Mutating a minibinder against ApaG

The target is the Co2+/Mg2+ efflux protein ApaG from Gammaproteobacteria.

Target sequence: MNIEAYVDISVKVEYLGVEERGRLFQHAFAYKIRITNFSTHNIQLLDRHWWIFDSDGKLTEVSGEGVVGQTPTFAPNQDFEYTSWALIDTHIGTMKGEFGFIDLETDTRFVVQIPEFTLAHPGVLQ

Starting binder sequence: MSDNKKEEEELKSIIEMLEELAETLKKQIKAALSGEDAPGGPPGDVSLEDIEFMYTFMERYLKKLKKELKKKKKQ

The predicted pose of the binder on its target:
Amino acid sequence: MNIEAYVDISVKVEYLGVEERGRLFQHAFAYKIRITNFSTHNIQLLDRHWWIFDSDGKLTEVSGEGVVGQTPTFAPNQDFEYTSWALIDTHIGTMKGEFGFIDLETDTRFVVQIPEFTLAHPGVLQ
Amino acid sequence: MSDNKKEEEELKSIIEMLEELAETLKKQIKAALSGEDAPGGPPGDVSLEDIEFMYTFMERYLKKLKKELKKKKKQ
Repeated sequence: MNIEAYVDISVKVEYLGVEERGRLFQHAFAYKIRITNFSTHNIQLLDRHWWIFDSDGKLTEVSGEGVVGQTPTFAPNQDFEYTSWALIDTHIGTMKGEFGFIDLETDTRFVVQIPEFTLAHPGVLQ
Repeated sequence: MSDNKKEEEELKSIIEMLEELAETLKKQIKAALSGEDAPGGPPGDVSLEDIEFMYTFMERYLKKLKKELKKKKKQ
């Protein structure tokens, strides 16, 4: 069974601004993730892994347990939303990642890919 | 004026997202200051300084958006 195909992820990004820190400018972004379980199984989010690229080619990797201090359980058709943030040294970059889950019905682990999305000022994208 | 109504709803949605982020950042700052594990941790290996820097950005932008929403409600 390809249970990961039944977990939906959507992302909304908001640019918060830029501020000089020492000799560098830092661009701040908020991103809102919505995760929906369209499978027929109860599943639980266990961990996350992010790859963050800026336009200079700098890669930042992030991994850890849960999201925003939580490891939510999803019944069929249940969703969960959270908002987090990123700082990058350029005014545009990208993020992609993975969520690690456990299928509570079969006691097996699986990974859901988070499609690459852009961190950019709205003016650059328009 | 459906455009003004659509813009108002978009502003409300962004404000709600940032209010959620503000609560996350407050918890992260509090945990870092007390030496406890931060809830969910920030993205990457970031310092308390980075978390506080983010909070300043978020607060300024949130205040700006709330003023913009108030102006649209008067129209």

Every structure and every effect on binding described here comes from computation, not experiment.

1. Problem: Is L18E+L21Y+F53R+M54L predicted to bind less well than the starting binder, our initial reference? Solution: Yes, far less well. In the reference, L18 and L21 cover target L16 and T83 to W85, while F53 and M54 meet target L87. The mutant cannot be placed reliably, so its contacts are unknown. Adding charges to this greasy face may be costly.

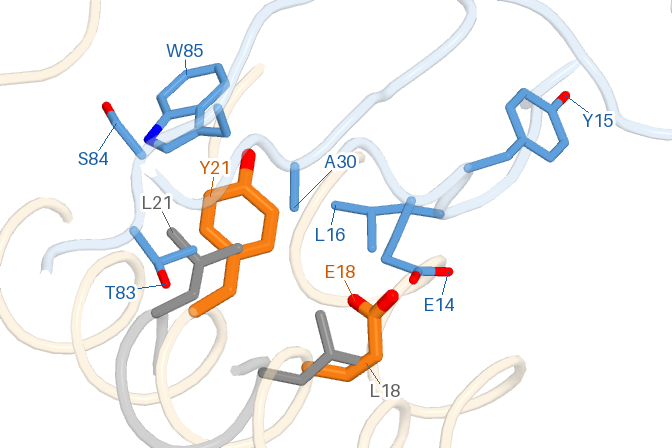
L21Y and L18E near target L16, T83 and W85, with old side chains gray, new ones orange and target residues blue. In every panel, a dashed line is a polar contact in that particular model; only those that persist from model to model count as bonds in the text.

2. Problem: For M17Y+Q28N+G44H, indicate the direction of any predicted change in binding. Solution: Downward: binding deteriorates. Binder Y17 keeps methionine's contacts with target K32 and T83 but loses E14. N28, perhaps too short, drops the hydrogen bond to target W85, and binder E20 loses its bond to target T83. H44 gains packing against target G64, apparently too little to compensate.

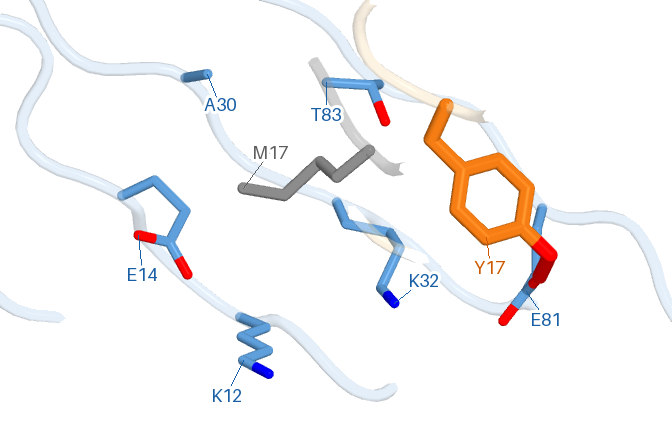
M17Y beside target E14, K32 and T83.

3. Problem: Summarise the predicted binding consequence of P42S+D45T. Solution: Enhanced binding, making this design the reference. In the binder's loop, P42 rested on target W85, whereas S42 only grazes target R48 and V62. T45 brushes target E61 and V62, where aspartate had no lasting partner. These faint contacts do not explain the gain.

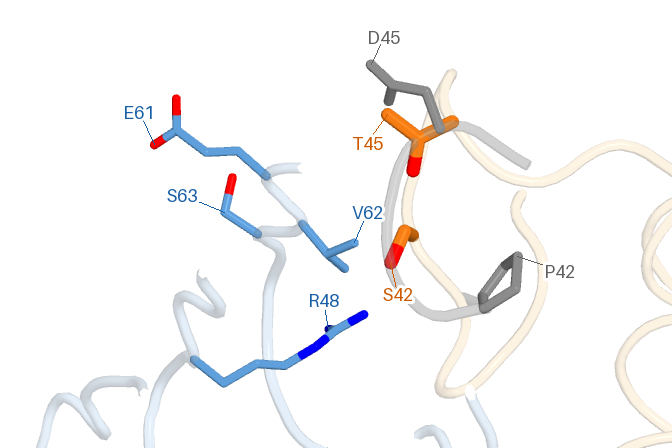
P42S and D45T near target R48, E61 and V62, with the old binder overlaid on the new pose.

4. Problem: Is T24G+G41S+S42D+E49D expected to bind less well than the reference? Solution: Yes, less well. G24 gives up threonine's packing against target V68, and glycine may also loosen the first helix. D49 has only a backbone hydrogen bond to target R21, where glutamate packed and formed a salt bridge. In the loop, D42 settles against target V62, while S41 loses a light touch on target R48.

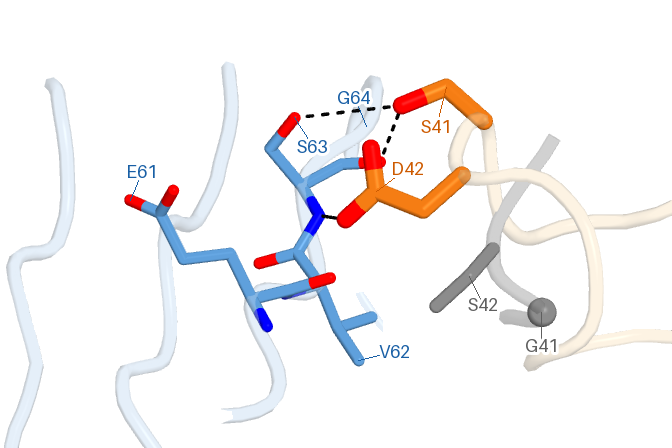
S42D and G41S near target E61 to G64, with the old binder overlaid on the new pose.

5. Problem: Which way, if any, does predicted binding move with M17S+L21H+T24I+E49D? Solution: Sharply downward. In the reference, M17 and L21 spread across the target's strands, including A30 to K32 and T83 to W85. No dependable pose emerges for the mutant. Making both residues polar plausibly strips away central packing, though neither mutation is tested alone.

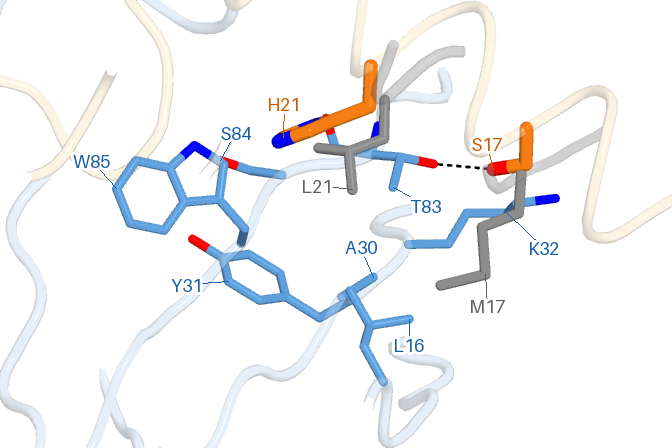
L21H and M17S with target A30 to K32 and T83 to W85.

6. Problem: Summarise the computed effect of I14Y+E20T+E49V+F53Y on binding. Solution: Greatly reduced binding. T20 and V49 forfeit salt bridges to target K32 and R21, respectively, and T20 also loses a hydrogen bond to target T83. Y53 keeps target R21 but leaves E19 and L87. Although Y14 extends its packing to target K12, the combined losses seem to dominate.

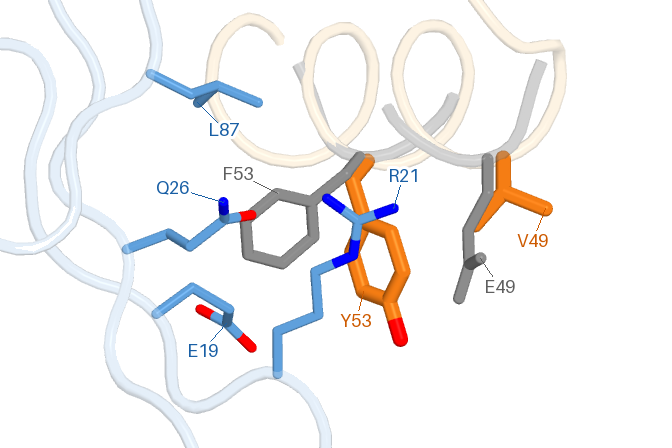
F53Y and E49V near target E19, R21, Q26 and L87.

7. Problem: Is F53Y+M54V+Y61Q predicted to bind less well than the reference? Solution: No, better, and it becomes the reference. Here Y53 hydrogen-bonds to the backbone of target E19 and Q26 while lying against R21, Q26 and L87. V54 retains methionine's packing on target W85 and L87, and Q61 gives up a hydrogen bond to target E14. The new hydroxyl may anchor the second helix, but design 6 suggests that this depends on the accompanying residues.

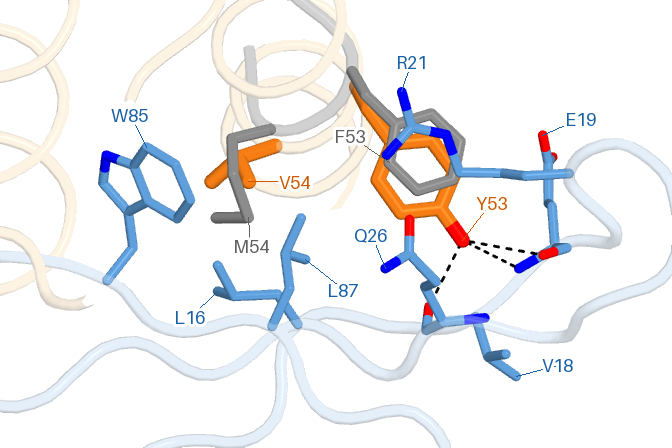
F53Y and M54V with target E19, R21, Q26, W85 and L87.

8. Problem: For E10Q+S13H+P43L+Y53F, indicate the direction of any modelled change in binding. Solution: Downward: binding weakens. F53 occupies the same site but, lacking the hydroxyl, loses the bonds to the target backbone. This fits a useful role for tyrosine without isolating it, since Q10 and H13 also abandon a salt bridge and a hydrogen bond to target K12. L43 merely skims target R48.

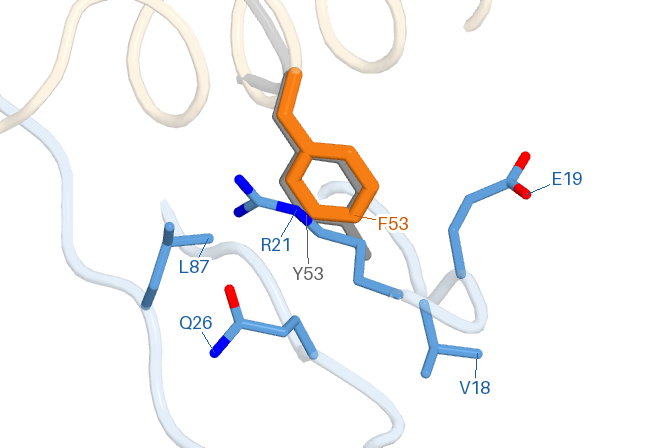
Y53F among target E19, R21, Q26 and L87.

9. Problem: Sum up what E10G+L21V+L25Q+P39D is expected to do to binding. Solution: Greatly reduced binding. Where leucine spanned target T83 to W85, V21 reaches only W85, and binder M17 also leaves target T83. G10 loses the salt bridge to target K12. Q25 still meets target W85 and D39 pairs with target R48, but that new ion pair apparently cannot offset the losses.

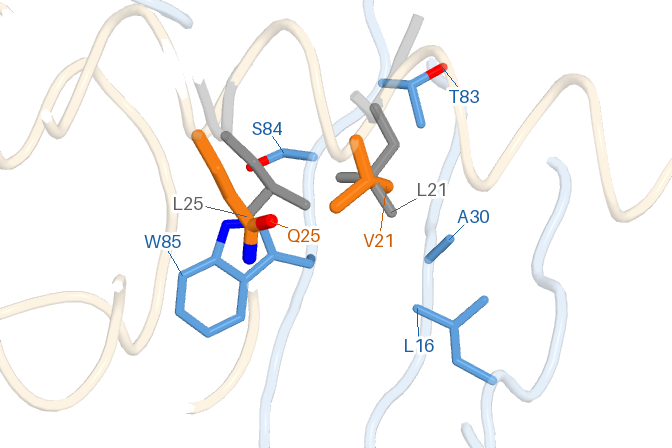
L21V and L25Q facing target T83, S84 and W85.

10. Problem: Is E20T+S42E+I51Q+F57I expected to bind less well than the reference? Solution: No, better, and it is carried forward as the reference. I57 keeps phenylalanine's contacts with target L16 to E19 and adds A28, while binder L18 and M58 close onto target L16. T20 packs against target T83, shedding glutamate's polar bonds but also its proximity to the like-charged target E81. E42 and Q51 make only glancing contact. Snugger packing and less repulsion may both help, although design 6 shows that T20 guarantees no gain.

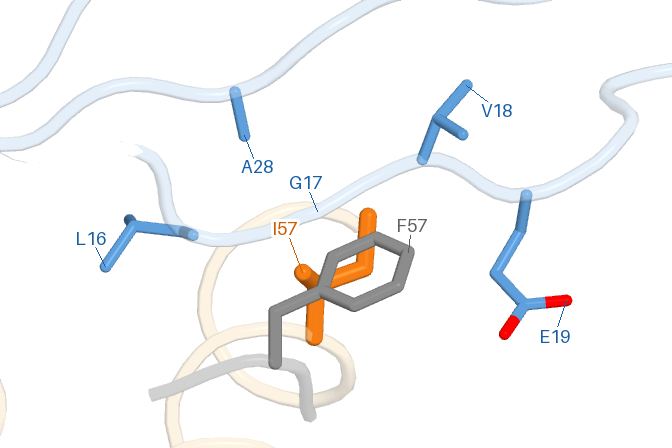
F57I against target L16 to E19 and A28.

11. Problem: Which way, if any, does predicted binding move with E10M+E42K+R60K+Q61R? Solution: Neither way appreciably, so the reference stays. M10 loses the salt bridge to target K12, while R61 gains one to target E14 and packs against L16, perhaps an even trade. K60 preserves the pairing with target E19, and K42 only brushes target E65.

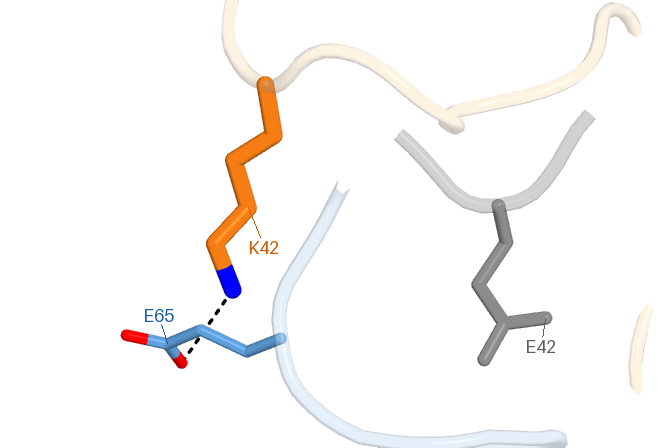
E42K near target E65, with the old binder overlaid on the new pose.

12. Problem: Summarise the predicted binding consequence of M17S+Q28K+E42Q+Q51K. Solution: Much weaker binding. M17 lay across target K12, E14, A30 to K32 and T83, whereas the small serine offers just a hydrogen bond to K32. K28 loses the bond to target W85, and binder E10 and S13 release target K12. A new bond from Q42 to target R48 seems a poor substitute for so much contact.

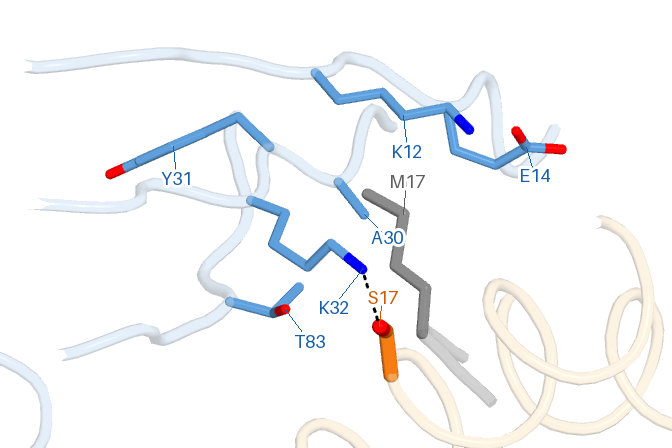
M17S with target K12, E14, A30 to K32 and T83.

13. Problem: Is I14T+P43G predicted to bind less well than the reference? Solution: No, about as well, and the reference is kept. T14 maintains packing on target E14 and adds a hydrogen bond to K12. G43 skims the area around target W85, and binder E42 gains contacts with target Y31 and W50, while binder R60 loses packing on target E19. Extra contacts need not bring a net benefit.

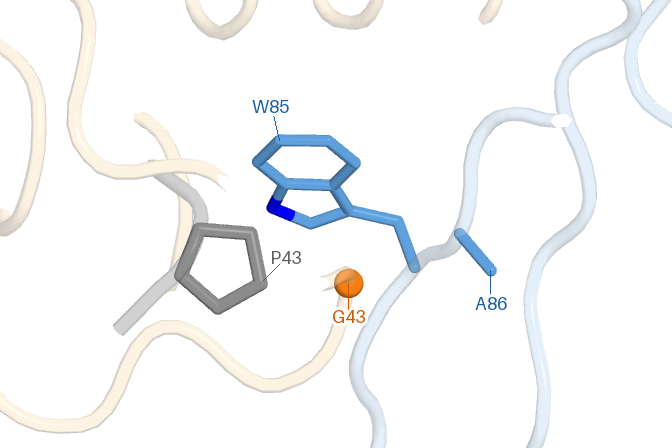
P43G near target W85 and A86, with the old binder overlaid on the new pose.

14. Problem: For L18R+E42R+E49L+V54I, indicate the direction of any computed change in binding. Solution: Steeply downward. R18 still meets target L16 and adds polar bonds to E14 and the Y15 backbone, while L49 and I54 keep their predecessors' partners. However, binder E10 and S13 lose target K12, and binder M17 loses target Y31. Accommodating the long, charged arginine may shift the first helix, though the cause is not isolated.

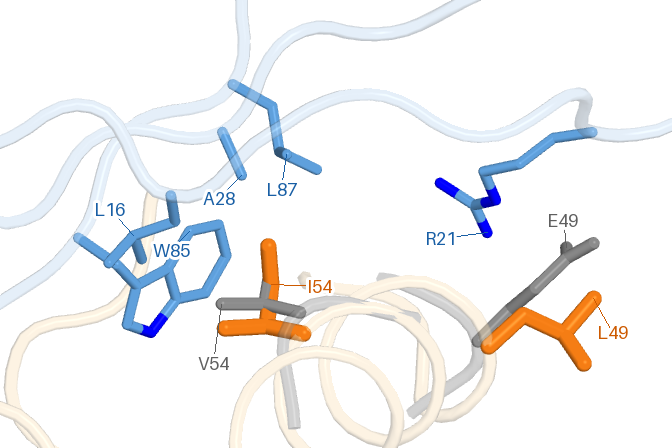
V54I and E49L near target R21, W85 and L87.

15. Problem: Sum up the modelled effect of I14M+L21V on binding. Solution: Greatly reduced binding. M14 rests on target E14 as isoleucine did, but V21 no longer reaches target S84, and binder E10 loses its salt bridge to target K12. Valine is shorter than leucine and less suited to a helix. Together with design 9, this makes L21V the likelier cause.

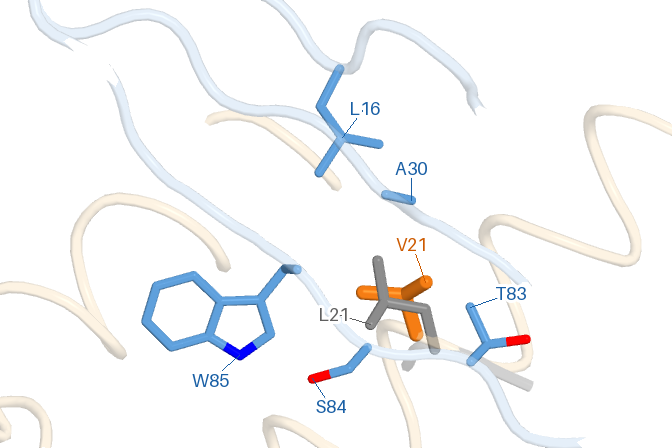
L21V opposite target T83, S84 and W85.

16. Problem: Is L21Q+G41S+E49K+I57M expected to bind less well than the reference? Solution: Yes, less well. Q21 keeps target T83 but loses S84 and W85, and S41 drops a backbone hydrogen bond to target R48. Binder E10 and Q28 lose their polar links too. Because K49 and M57 retain the earlier contacts, the damage probably lies in the first helix and loop.

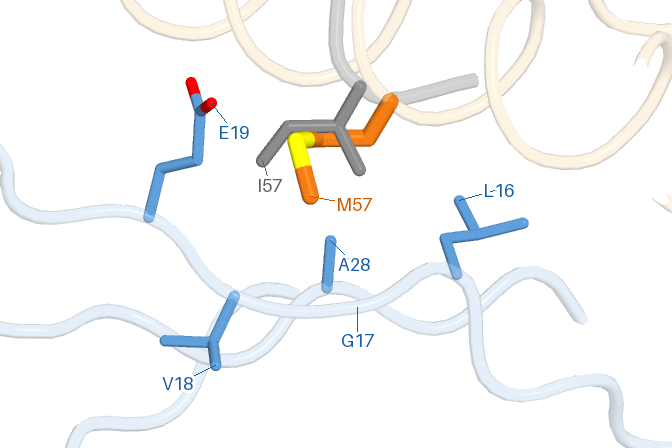
I57M against target L16 to E19 and A28.

17. Problem: Which way, if any, does predicted binding move with G40P+G44P+K70A? Solution: There is essentially no change, and the reference stands. None of the replaced residues had a stable target partner. P40 gains a backbone hydrogen bond with target G69, P44 grazes target R48 and V62, and A70 stays out of contact. These peripheral positions appear tolerant.

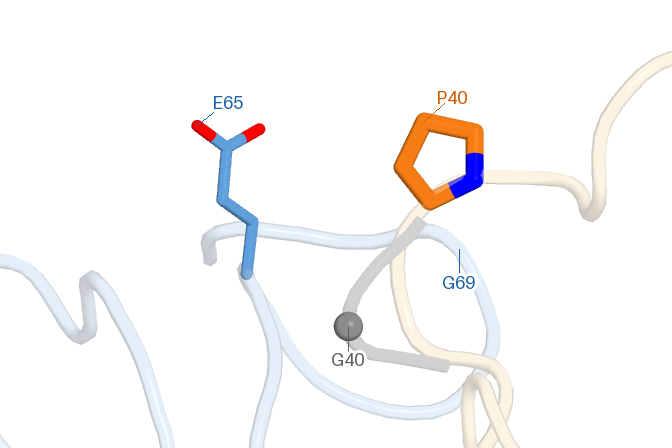
G40P near target E65 and G69, with the old binder overlaid on the new pose.

18. Problem: Summarise the expected binding consequence of M17V+L21S+G40Q. Solution: Much weaker binding. V17 retains only target K32 and T83 from methionine's broad footprint, and S21 scarcely reaches the strand that leucine covered. Binder E10 and Q28 lose their polar links, while Q40 adds only light touches. Shrinking both central side chains probably leaves the interface underfilled.

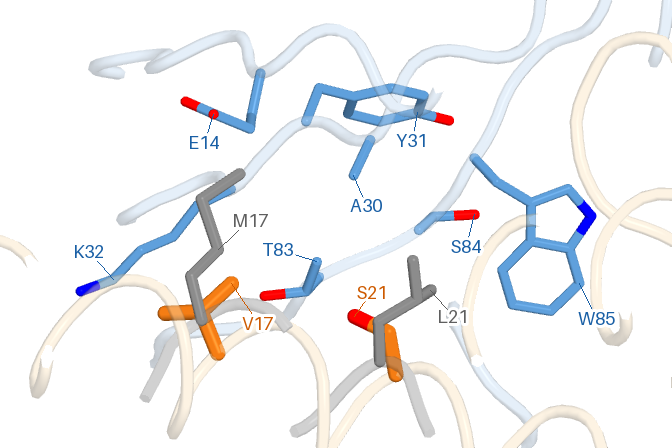
M17V and L21S with target K32 and T83 to W85.

19. Problem: Is L21Y+L25F+P43W predicted to bind less well than the reference? Solution: Yes, far less well. Y21 and F25 keep the leucines' partners, and W43 gains packing on target I52, V62, W85 and A86, plus a bond to the W85 backbone. Yet binder E10 and Q28 lose their links to target K12 and W85. The bulky rings may displace the first helix, but the contacts alone do not explain so large a drop.

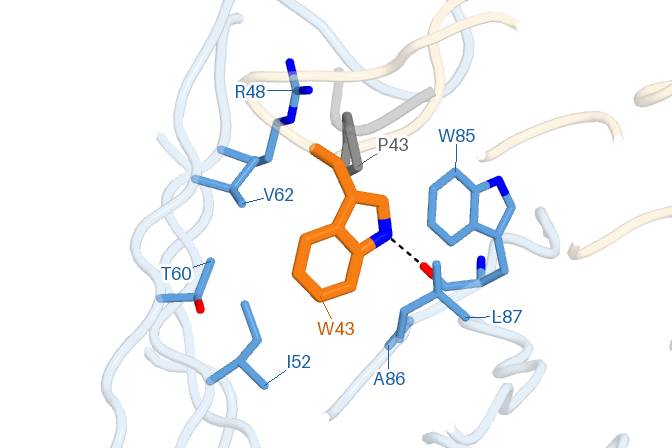
P43W among target I52, V62, W85 and A86.

The best overall is design 10, predicted to bind far better than the start. It accumulates the mutations of designs 3, 7 and 10, which amount to E20T+P42E+D45T+I51Q+F53Y+M54V+F57I+Y61Q.

Final binder sequence: MSDNKKEEEELKSIIEMLETLAETLKKQIKAALSGEDAPGGEPGTVSLEDQEYVYTIMERQLKKLKKELKKKKKQ

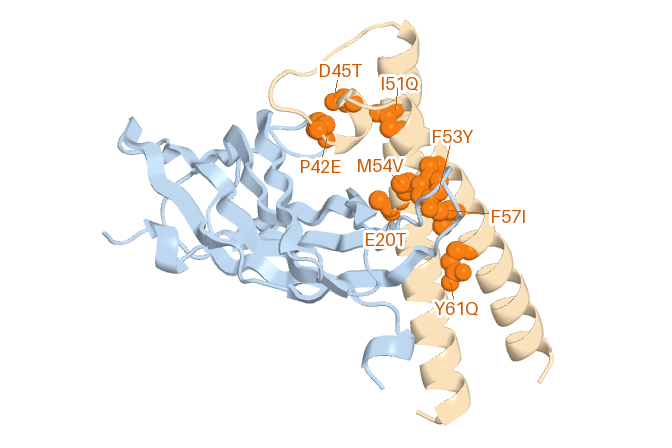
The whole final complex, with the target pale blue, the binder pale orange and side chains that differ from the start as orange spheres.

The predictions favor two helices laying well-fitted hydrophobic side chains across ApaG's strands, though individual roles are inferred because mutations always come in groups. On the first helix, they favor a long, flexible methionine at 17 and leucines at 18, 21 and 25, together covering target L16, A30 to K32 and T83 to W85. On the second, they favor aliphatic V54 against target W85 and L87, I57 against target L16 to E19 and A28, and a tyrosine at 53 positioned to hydrogen-bond to the target backbone.

Around this core, the favored design keeps polar links from binder E10 and S13 to target K12, binder Q28 to target W85, binder D50 to target R21, and binder R60 to target E19. The loop accepts more variety, but added contacts there do not appear to rescue a disturbed core. The predictions argue against shrinking positions 17 and 21, making either polar or aromatic, or placing a charge at 18.